The starting design is a 94-residue minibinder that lays two helices against a ferredoxin from Actinomycetes.

Target: MKVTVDQDKCVSSGQCVLNASEVFDQRDEDGVVVLLESEPGPDQIDNARRAAAACPALAIEIQD

Starting design: PSHYHFSSRSLKKAYYTIEGYVLTLIHGASAALKAKHKRIVVKAFEKAKPSELDMIEMMLNDFEEMIKKNHPEHLKEFQELKEKFEEARARILN

Here is the predicted structure of the unmutated complex.
Amino acid sequence: MKVTVDQDKCVSSGQCVLNASEVFDQRDEDGVVVLLESEPGPDQIDNARRAAAACPALAIEIQD
Amino acid sequence: PSHYHFSSRSLKKAYYTIEGYVLTLIHGASAALKAKHKRIVVKAFEKAKPSELDMIEMMLNDFEEMIKKNHPEHLKEFQELKEKFEEARARILN
């Protein structure tokens, strides 16, 4: 699994961190998503998929 | 889905940032995560244009009504966010 983010699309909802705090973080100044791990391990796959589905701006893409 | 037609990207960000904070309350996020989301929301309030303040207040009142009805245990914590909005509004309008 490969994960990418589009920071320009991000609306700072924080759903990515809420669902997958080991994969995503938010910048302190504006809440924009930061990718912590682009190739999450097997234990994070469900969390990363849930984060991508929950993102209201569709700023997270998952590539299998 | 959102009930709002956002006239600007900043109003869209404000809405989803507030919603995100509400979700941290409802889902029982860690104290650290709740505090981070709250700070991000407050920074969005501080960056609001005067013309955006009424819409942001409407968003906050809508979320408050939902919390009051469905999640009353979180009402006081959400009302603290509304107090931060009023402080930011006062600074913007001064």

On the binder's first helix, R9 hydrogen-bonds to the backbone of target D8 and C10, while K12, K13 and Y16 gather around target V11. On the second, L33 rests on target V17 and L18, and K36, H37, I40, K43 and K47 line the target's largely acidic stretch from D25 to G31.

All structures here, and all verdicts on binding, are computed rather than measured. Mutations are always in the binder, and each variant is built on and compared with the baseline, the best design so far.

Is Y to F at position 16, with K to F at position 36, an upgrade for binding? Y16 lies against target V11 and P56. K36 forms salt bridges with target D25 and D28, leans on Q26 and hydrogen-bonds to its backbone.

Prediction: No, it's a downgrade. The variant has no reliable pose. Losing a positive charge beside acidic residues is a plausible cause, though the tyrosine's hydroxyl goes too.

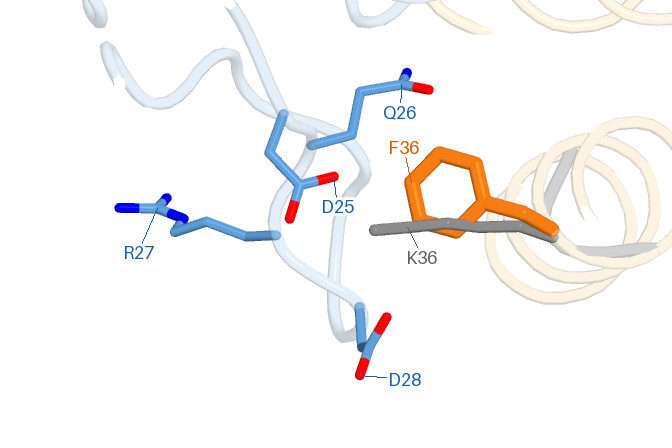
K to F at position 36, overlaid on the earlier pose near target D25 to D28, with the old side chain gray, the new one orange and the target blue. Here and below, any dashes link polar atoms that lie close in one sampled model; a bond that most other predictions lack is treated as absent in the text.

G to Q at position 20, plus K to Y at position 43: good idea or bad idea? G20 grazes target S13 and Q15. K43 touches target E29 and hydrogen-bonds to the backbone of D28.

Prediction: Bad idea; binding drops. The docking becomes uncertain. Glutamine may crowd a spot where glycine fits, and tyrosine gives up a charge suited to the acidic loop.

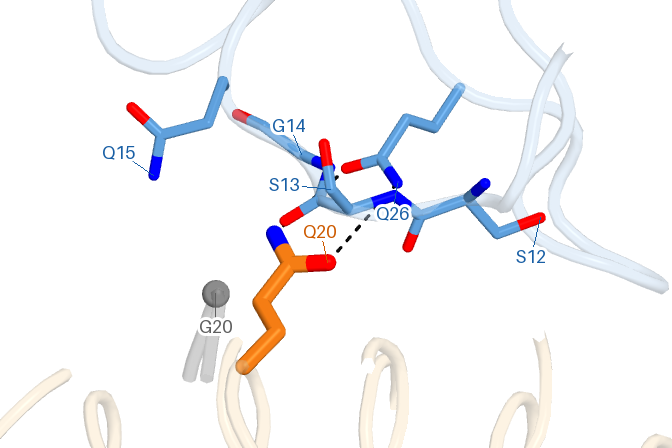
G to Q at position 20, near target S12 to Q15 and Q26.

True or false: Y to M at position 16, with I to R at position 40, strengthens binding. Y16 covers target V11 and P56, and I40 sits against target Q26 and G31.

Prediction: False; binding gets much weaker. No convincing pose emerges. Either the lost ring or a long, charged side chain in isoleucine's place could be responsible.

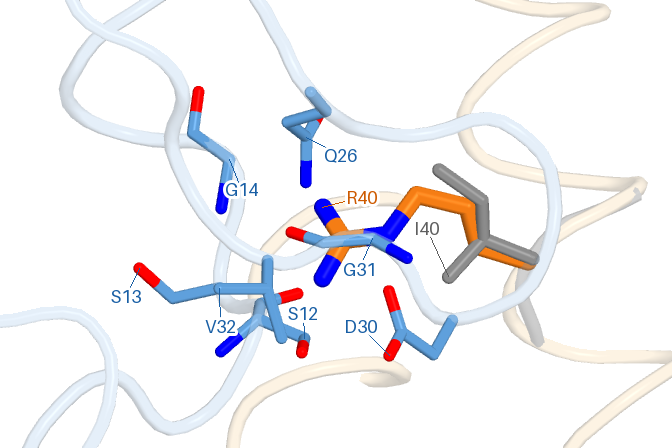
I to R at position 40, overlaid on the earlier pose near target Q26 and G31.

Does a variant with K to L at position 13 and L to K at position 23 bind more tightly? K13 rests on target V11, while L23 brushes target Q15 and L18.

Prediction: No; binding is weaker, and the binder's placement is unclear. Branched leucine may fit poorly at 13, or a charge may be unwelcome near target L18.

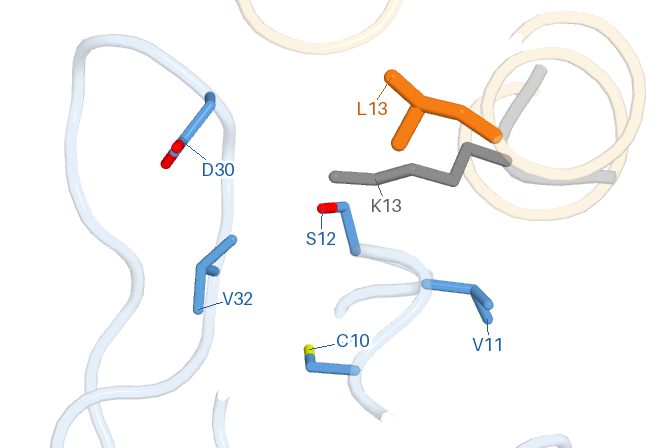
K to L at position 13, near target V11 and S12.

Is R to K at position 9, with I to K at position 40, an upgrade? R9 bonds to the backbone of target D8 and C10, and I40 contacts target Q26 and G31.

Prediction: No, it's a large downgrade, without a dependable pose. Lysine may not replicate arginine's forked hydrogen bonding. Both positive residues tried at 40 also fare badly, though neither is tested alone.

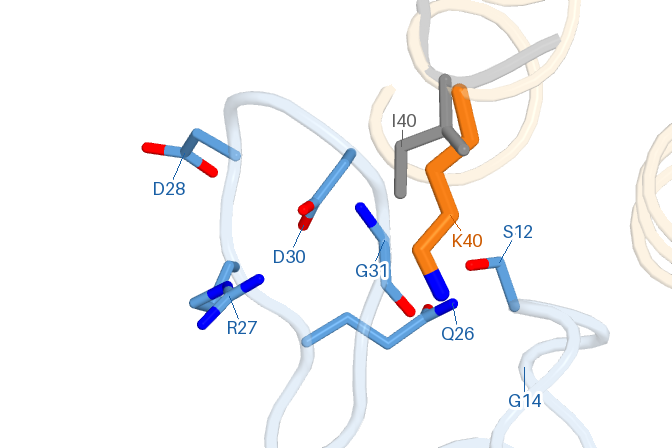
I to K at position 40, overlaid on the earlier pose near target Q26 and G31.

K to I at position 12, plus A to E at position 35: good idea or bad idea? K12 leans on target V11, and A35 has no lasting target contact.

Prediction: Good idea, affinity rises. Both mutations enter the baseline. I12 only skims target V11, E35 stays clear of the target, and binder R9 gains a hydrogen bond to the backbone of target K9. That bond may help, but neither mutation can be credited separately.

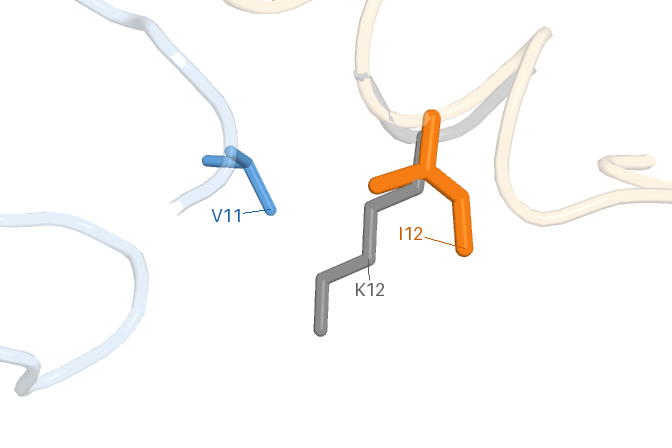
K to I at position 12, beside target V11.

True or false: K to R at position 36 strengthens binding. K36 pairs with target D25 and D28, and both presses against and hydrogen-bonds to Q26.

Prediction: False; binding gets weaker. Arginine keeps the salt bridges and backbone bond but no longer nestles against target Q26, and binder H37 loses its contacts with target G14 and Q26. Charge alone seems insufficient: the bulkier tip probably disturbs the local fit.

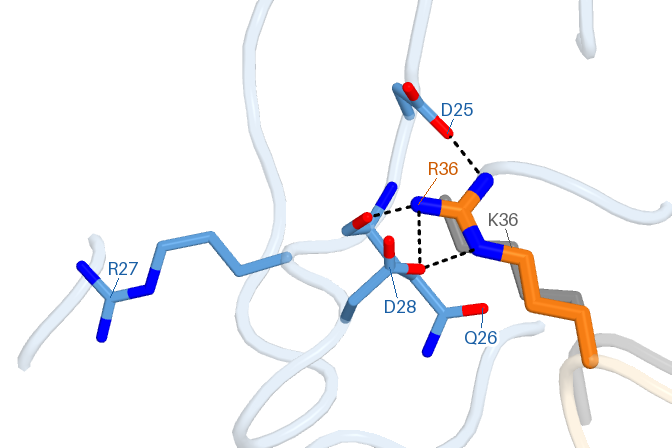
K to R at position 36, near target D25 to D28.

Do N to D at position 61 and H to Y at position 71 make the binder hold more tightly? N61, in the third helix, and H71, in a loop, make no steady contact with the target.

Prediction: No, binding is essentially unchanged, and the baseline stays. The new residues don't engage the target either, which likely explains the tie.

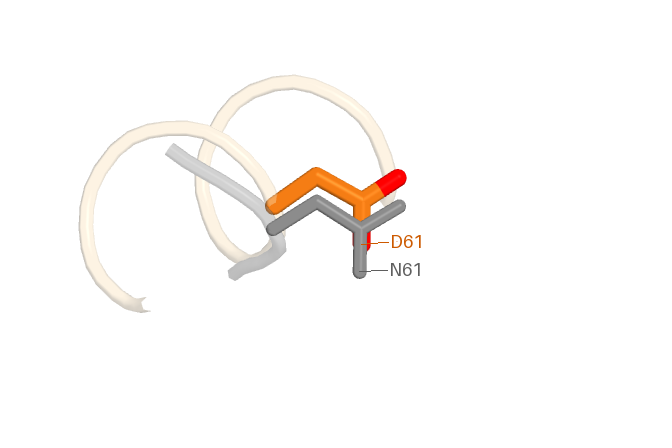
N to D at position 61, with no target residue close enough to draw.

Is K to Y at position 13, with L to M at position 33, an upgrade? K13 touches target V11, and L33 covers target V17 and L18.

Prediction: No, it's a large downgrade. Y13 shifts to target S12 and bonds to the backbone of D30, while M33 keeps leucine's partners. Binder H27 and K36 gain packing against target L18 and D28 respectively, but binder R9, H37 and K47 lose contacts with target K9, G14 and E29. The new contacts apparently don't repay the disruption.

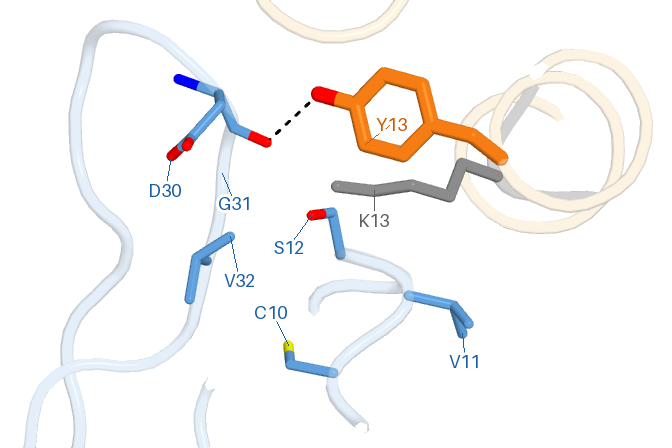
K to Y at position 13, near target V11, S12 and D30.

T to S at position 17: good idea or bad idea? T17 sits against target S12.

Prediction: Good idea, affinity rises, and S17 joins the baseline. Serine only brushes target V11, S12 and S13. Binder I12 now settles against target V11, although binder H37 loses its hydrogen bond to target Q26. Removing a methyl group may let the first helix seat more comfortably.

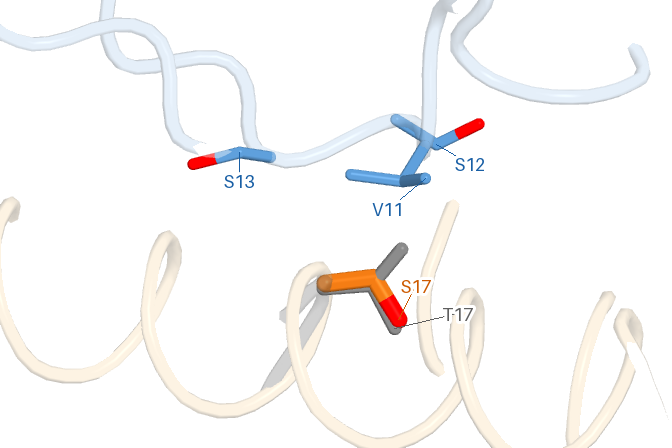
T to S at position 17, near target V11, S12 and S13.

True or false: Y to L at position 16 strengthens binding. In this baseline, Y16 spans target V11, S13 and P56.

Prediction: False; binding gets much weaker, and no trustworthy pose remains. This lone mutation shows that being hydrophobic isn't enough here. Tyrosine's broad ring probably matters, and the earlier phenylalanine variant leaves open a role for its hydroxyl.

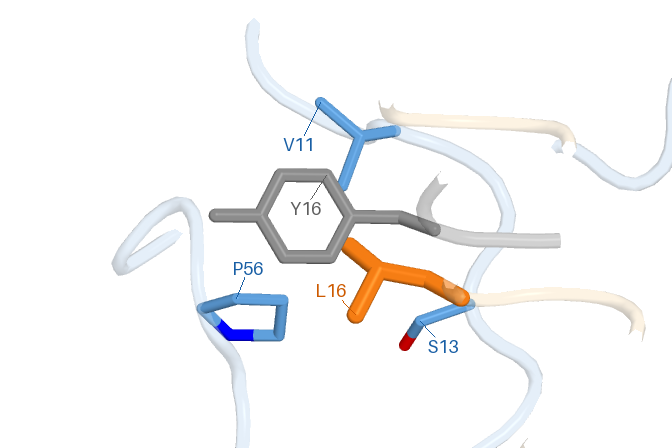
Y to L at position 16, near target V11, S13 and P56.

Does a variant with K to N at position 13 and L to V at position 33 bind more tightly? K13 meets target V11, and L33 meets target V17 and L18.

Prediction: No; binding is far weaker, with the pose in doubt. Both replacements are shorter and may fall short of their nonpolar partners.

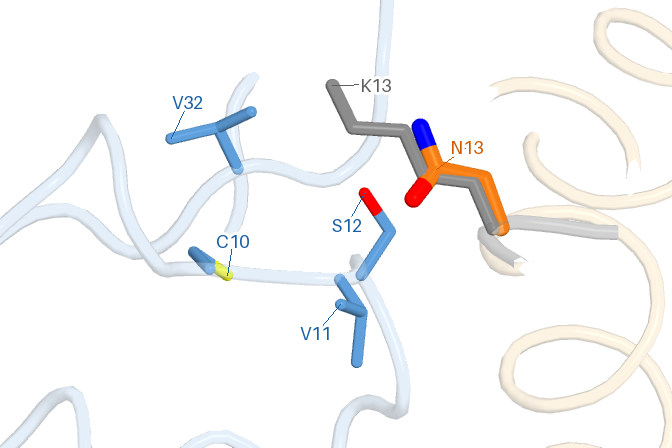
K to N at position 13, near target C10, V11 and S12.

Is I to V at position 12, with R to Q at position 39, an upgrade? I12 rests on target V11, and R39 just reaches target D28.

Prediction: No, it's a large downgrade. V12 still contacts target V11, Q39 loses touch with the target, and binder H37 regains its bond to target Q26. These contacts don't explain so big a drop, though losing a positive charge near the acidic loop may contribute.

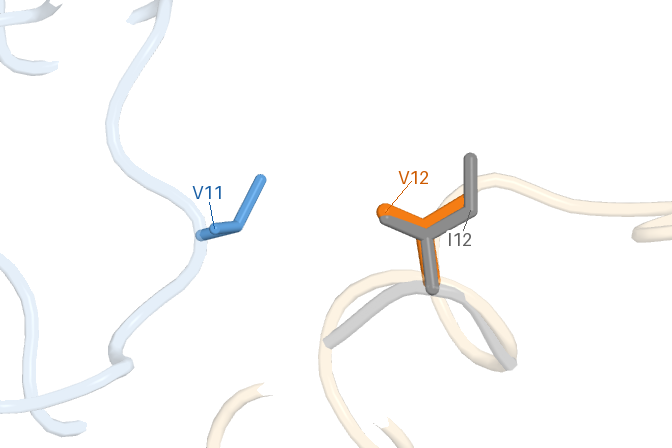
I to V at position 12, beside target V11.

K to M at position 13, plus H to S at position 37: good idea or bad idea? K13 lies against target V11. H37 touches target G14 and hydrogen-bonds to its backbone.

Prediction: Good idea, affinity rises sharply. Both mutations enter the baseline. M13 keeps the contact with target V11, while S37 makes no steady target contact. Methionine offers lysine's flexible reach without the charge, which may suit valine, and serine may relieve crowding. Either could drive the gain.

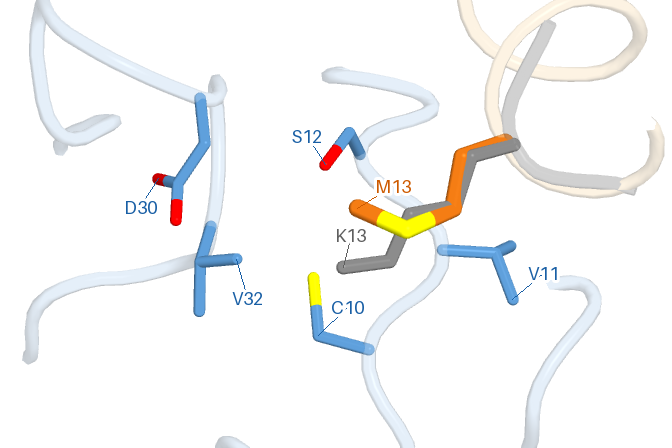
K to M at position 13, near target V11, S12 and V32.

True or false: Y to E at position 16, with L to F at position 33, strengthens binding. Y16 contacts target V11, S13 and P56, and L33 contacts target V17 and L18.

Prediction: False; binding gets much weaker. The variant finds no clear pose. Glutamate brings charge to a mostly nonpolar patch, and phenylalanine may be too bulky for leucine's spot.

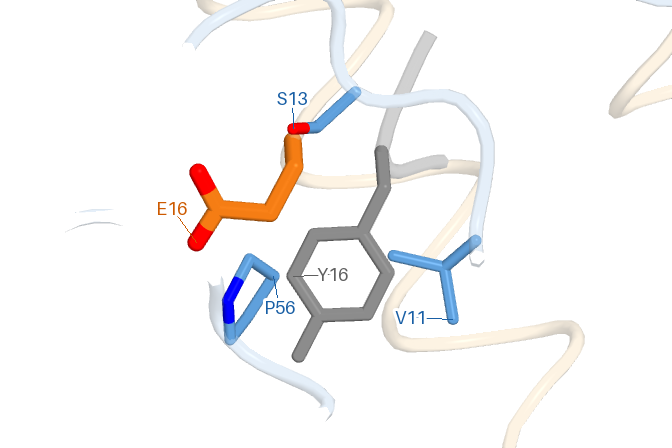
Y to E at position 16, near target V11, S13 and P56.

Do E to D at position 19 and G to S at position 20 tighten binding? E19 lightly touches target Q15, and G20 skims target S13.

Prediction: No; binding is far weaker, and the docking is unresolved. Both variants that add a side chain at 20 lose ground, hinting at limited room, but aspartate could also destabilize the helix.

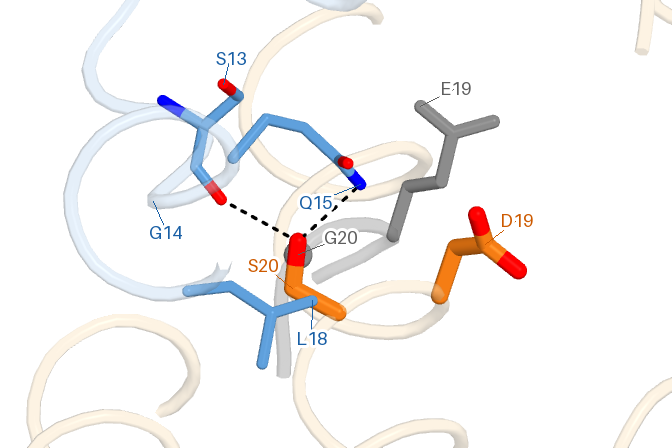
E to D at position 19 and G to S at position 20, near target S13, G14, Q15 and L18.

Is L to A at position 33, with R to F at position 39, an upgrade? L33 sits on target V17 and L18, and R39 grazes target D28.

Prediction: No, it's a large downgrade. A33 no longer holds the target. Binder F39 and I40 now press against target D28, while binder L23, I40 and K43 lose packing with target Q15, Q26 and E29 respectively. Losing the hydrophobic anchor is a likely cause, though the charge at 39 disappears too.

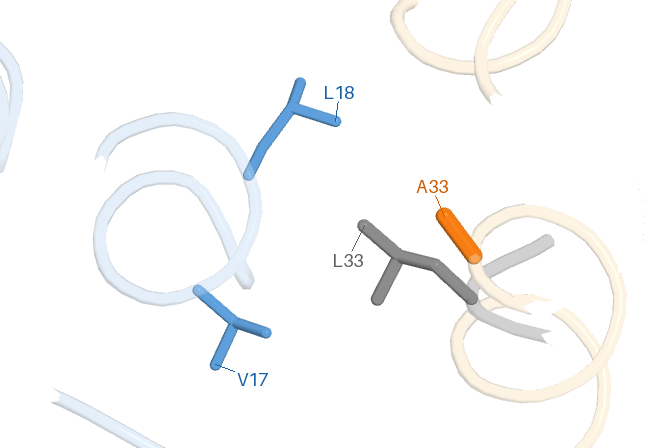
L to A at position 33, near target V17 and L18.

M to Y at position 13: good idea or bad idea? M13 lies against target V11.

Prediction: Bad idea; binding drops steeply. Tyrosine still touches target V11, so the contacts alone don't explain it. Both tyrosine variants at 13 do poorly, suggesting that a rigid ring fits worse than a slender chain.

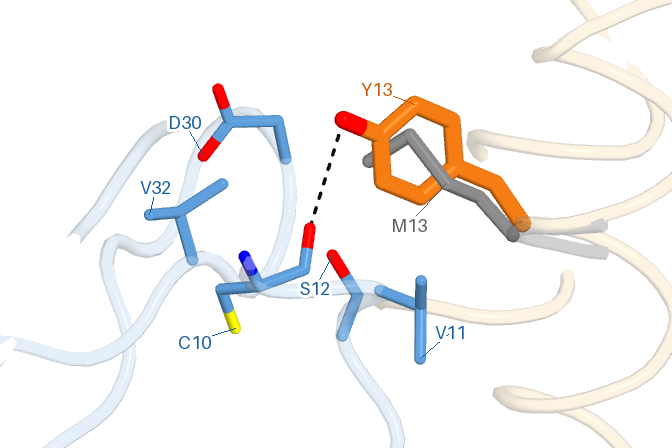
M to Y at position 13, near target V11, S12 and D30.

The best design overall carries K to I at position 12, K to M at 13, T to S at 17, A to E at 35 and H to S at 37. It has a confidently modelled interface and is predicted to bind far better than the start.

Final design: PSHYHFSSRSLIMAYYSIEGYVLTLIHGASAALKEKSKRIVVKAFEKAKPSELDMIEMMLNDFEEMIKKNHPEHLKEFQELKEKFEEARARILN

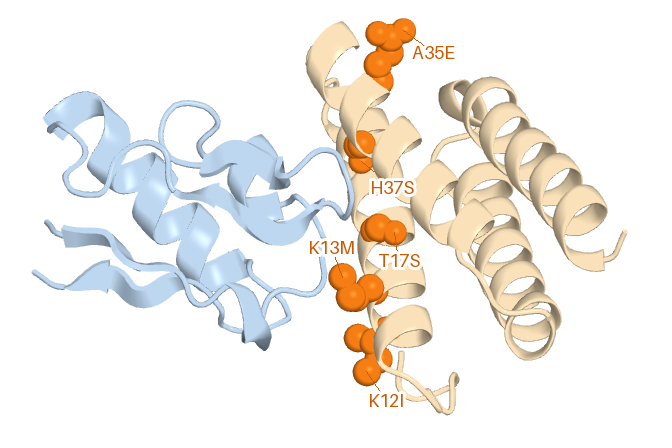
The final complex, with the target pale blue, the binder pale orange and the mutated side chains as orange spheres.

So what does this ferredoxin want? The predictions favor surrounding target V11 with binder I12, a flexible M13 and Y16, whose ring also reaches target S13 and P56. They favor small residues nearby, serine at 17 and probably glycine at 20. Binder R9 bonds to the target backbone, L23 rests on target Q15, and L33 covers target V17 and L18.

Along the acidic stretch, the predictions favor lysine at binder position 36 for salt bridges with target D25 and D28, isoleucine at 40 against target Q26 and G31, and lysines at 43 and 47 for backbone hydrogen bonds. Position 37 can do without a target contact.

The clearest things to avoid, each tested alone, are tyrosine at 13, leucine at 16 and arginine at 36. Paired mutations also caution against replacing L33, removing R39 or putting a positive charge at 40. In these models, a side chain's shape matters alongside its charge, and an added contact is no guarantee of a better design.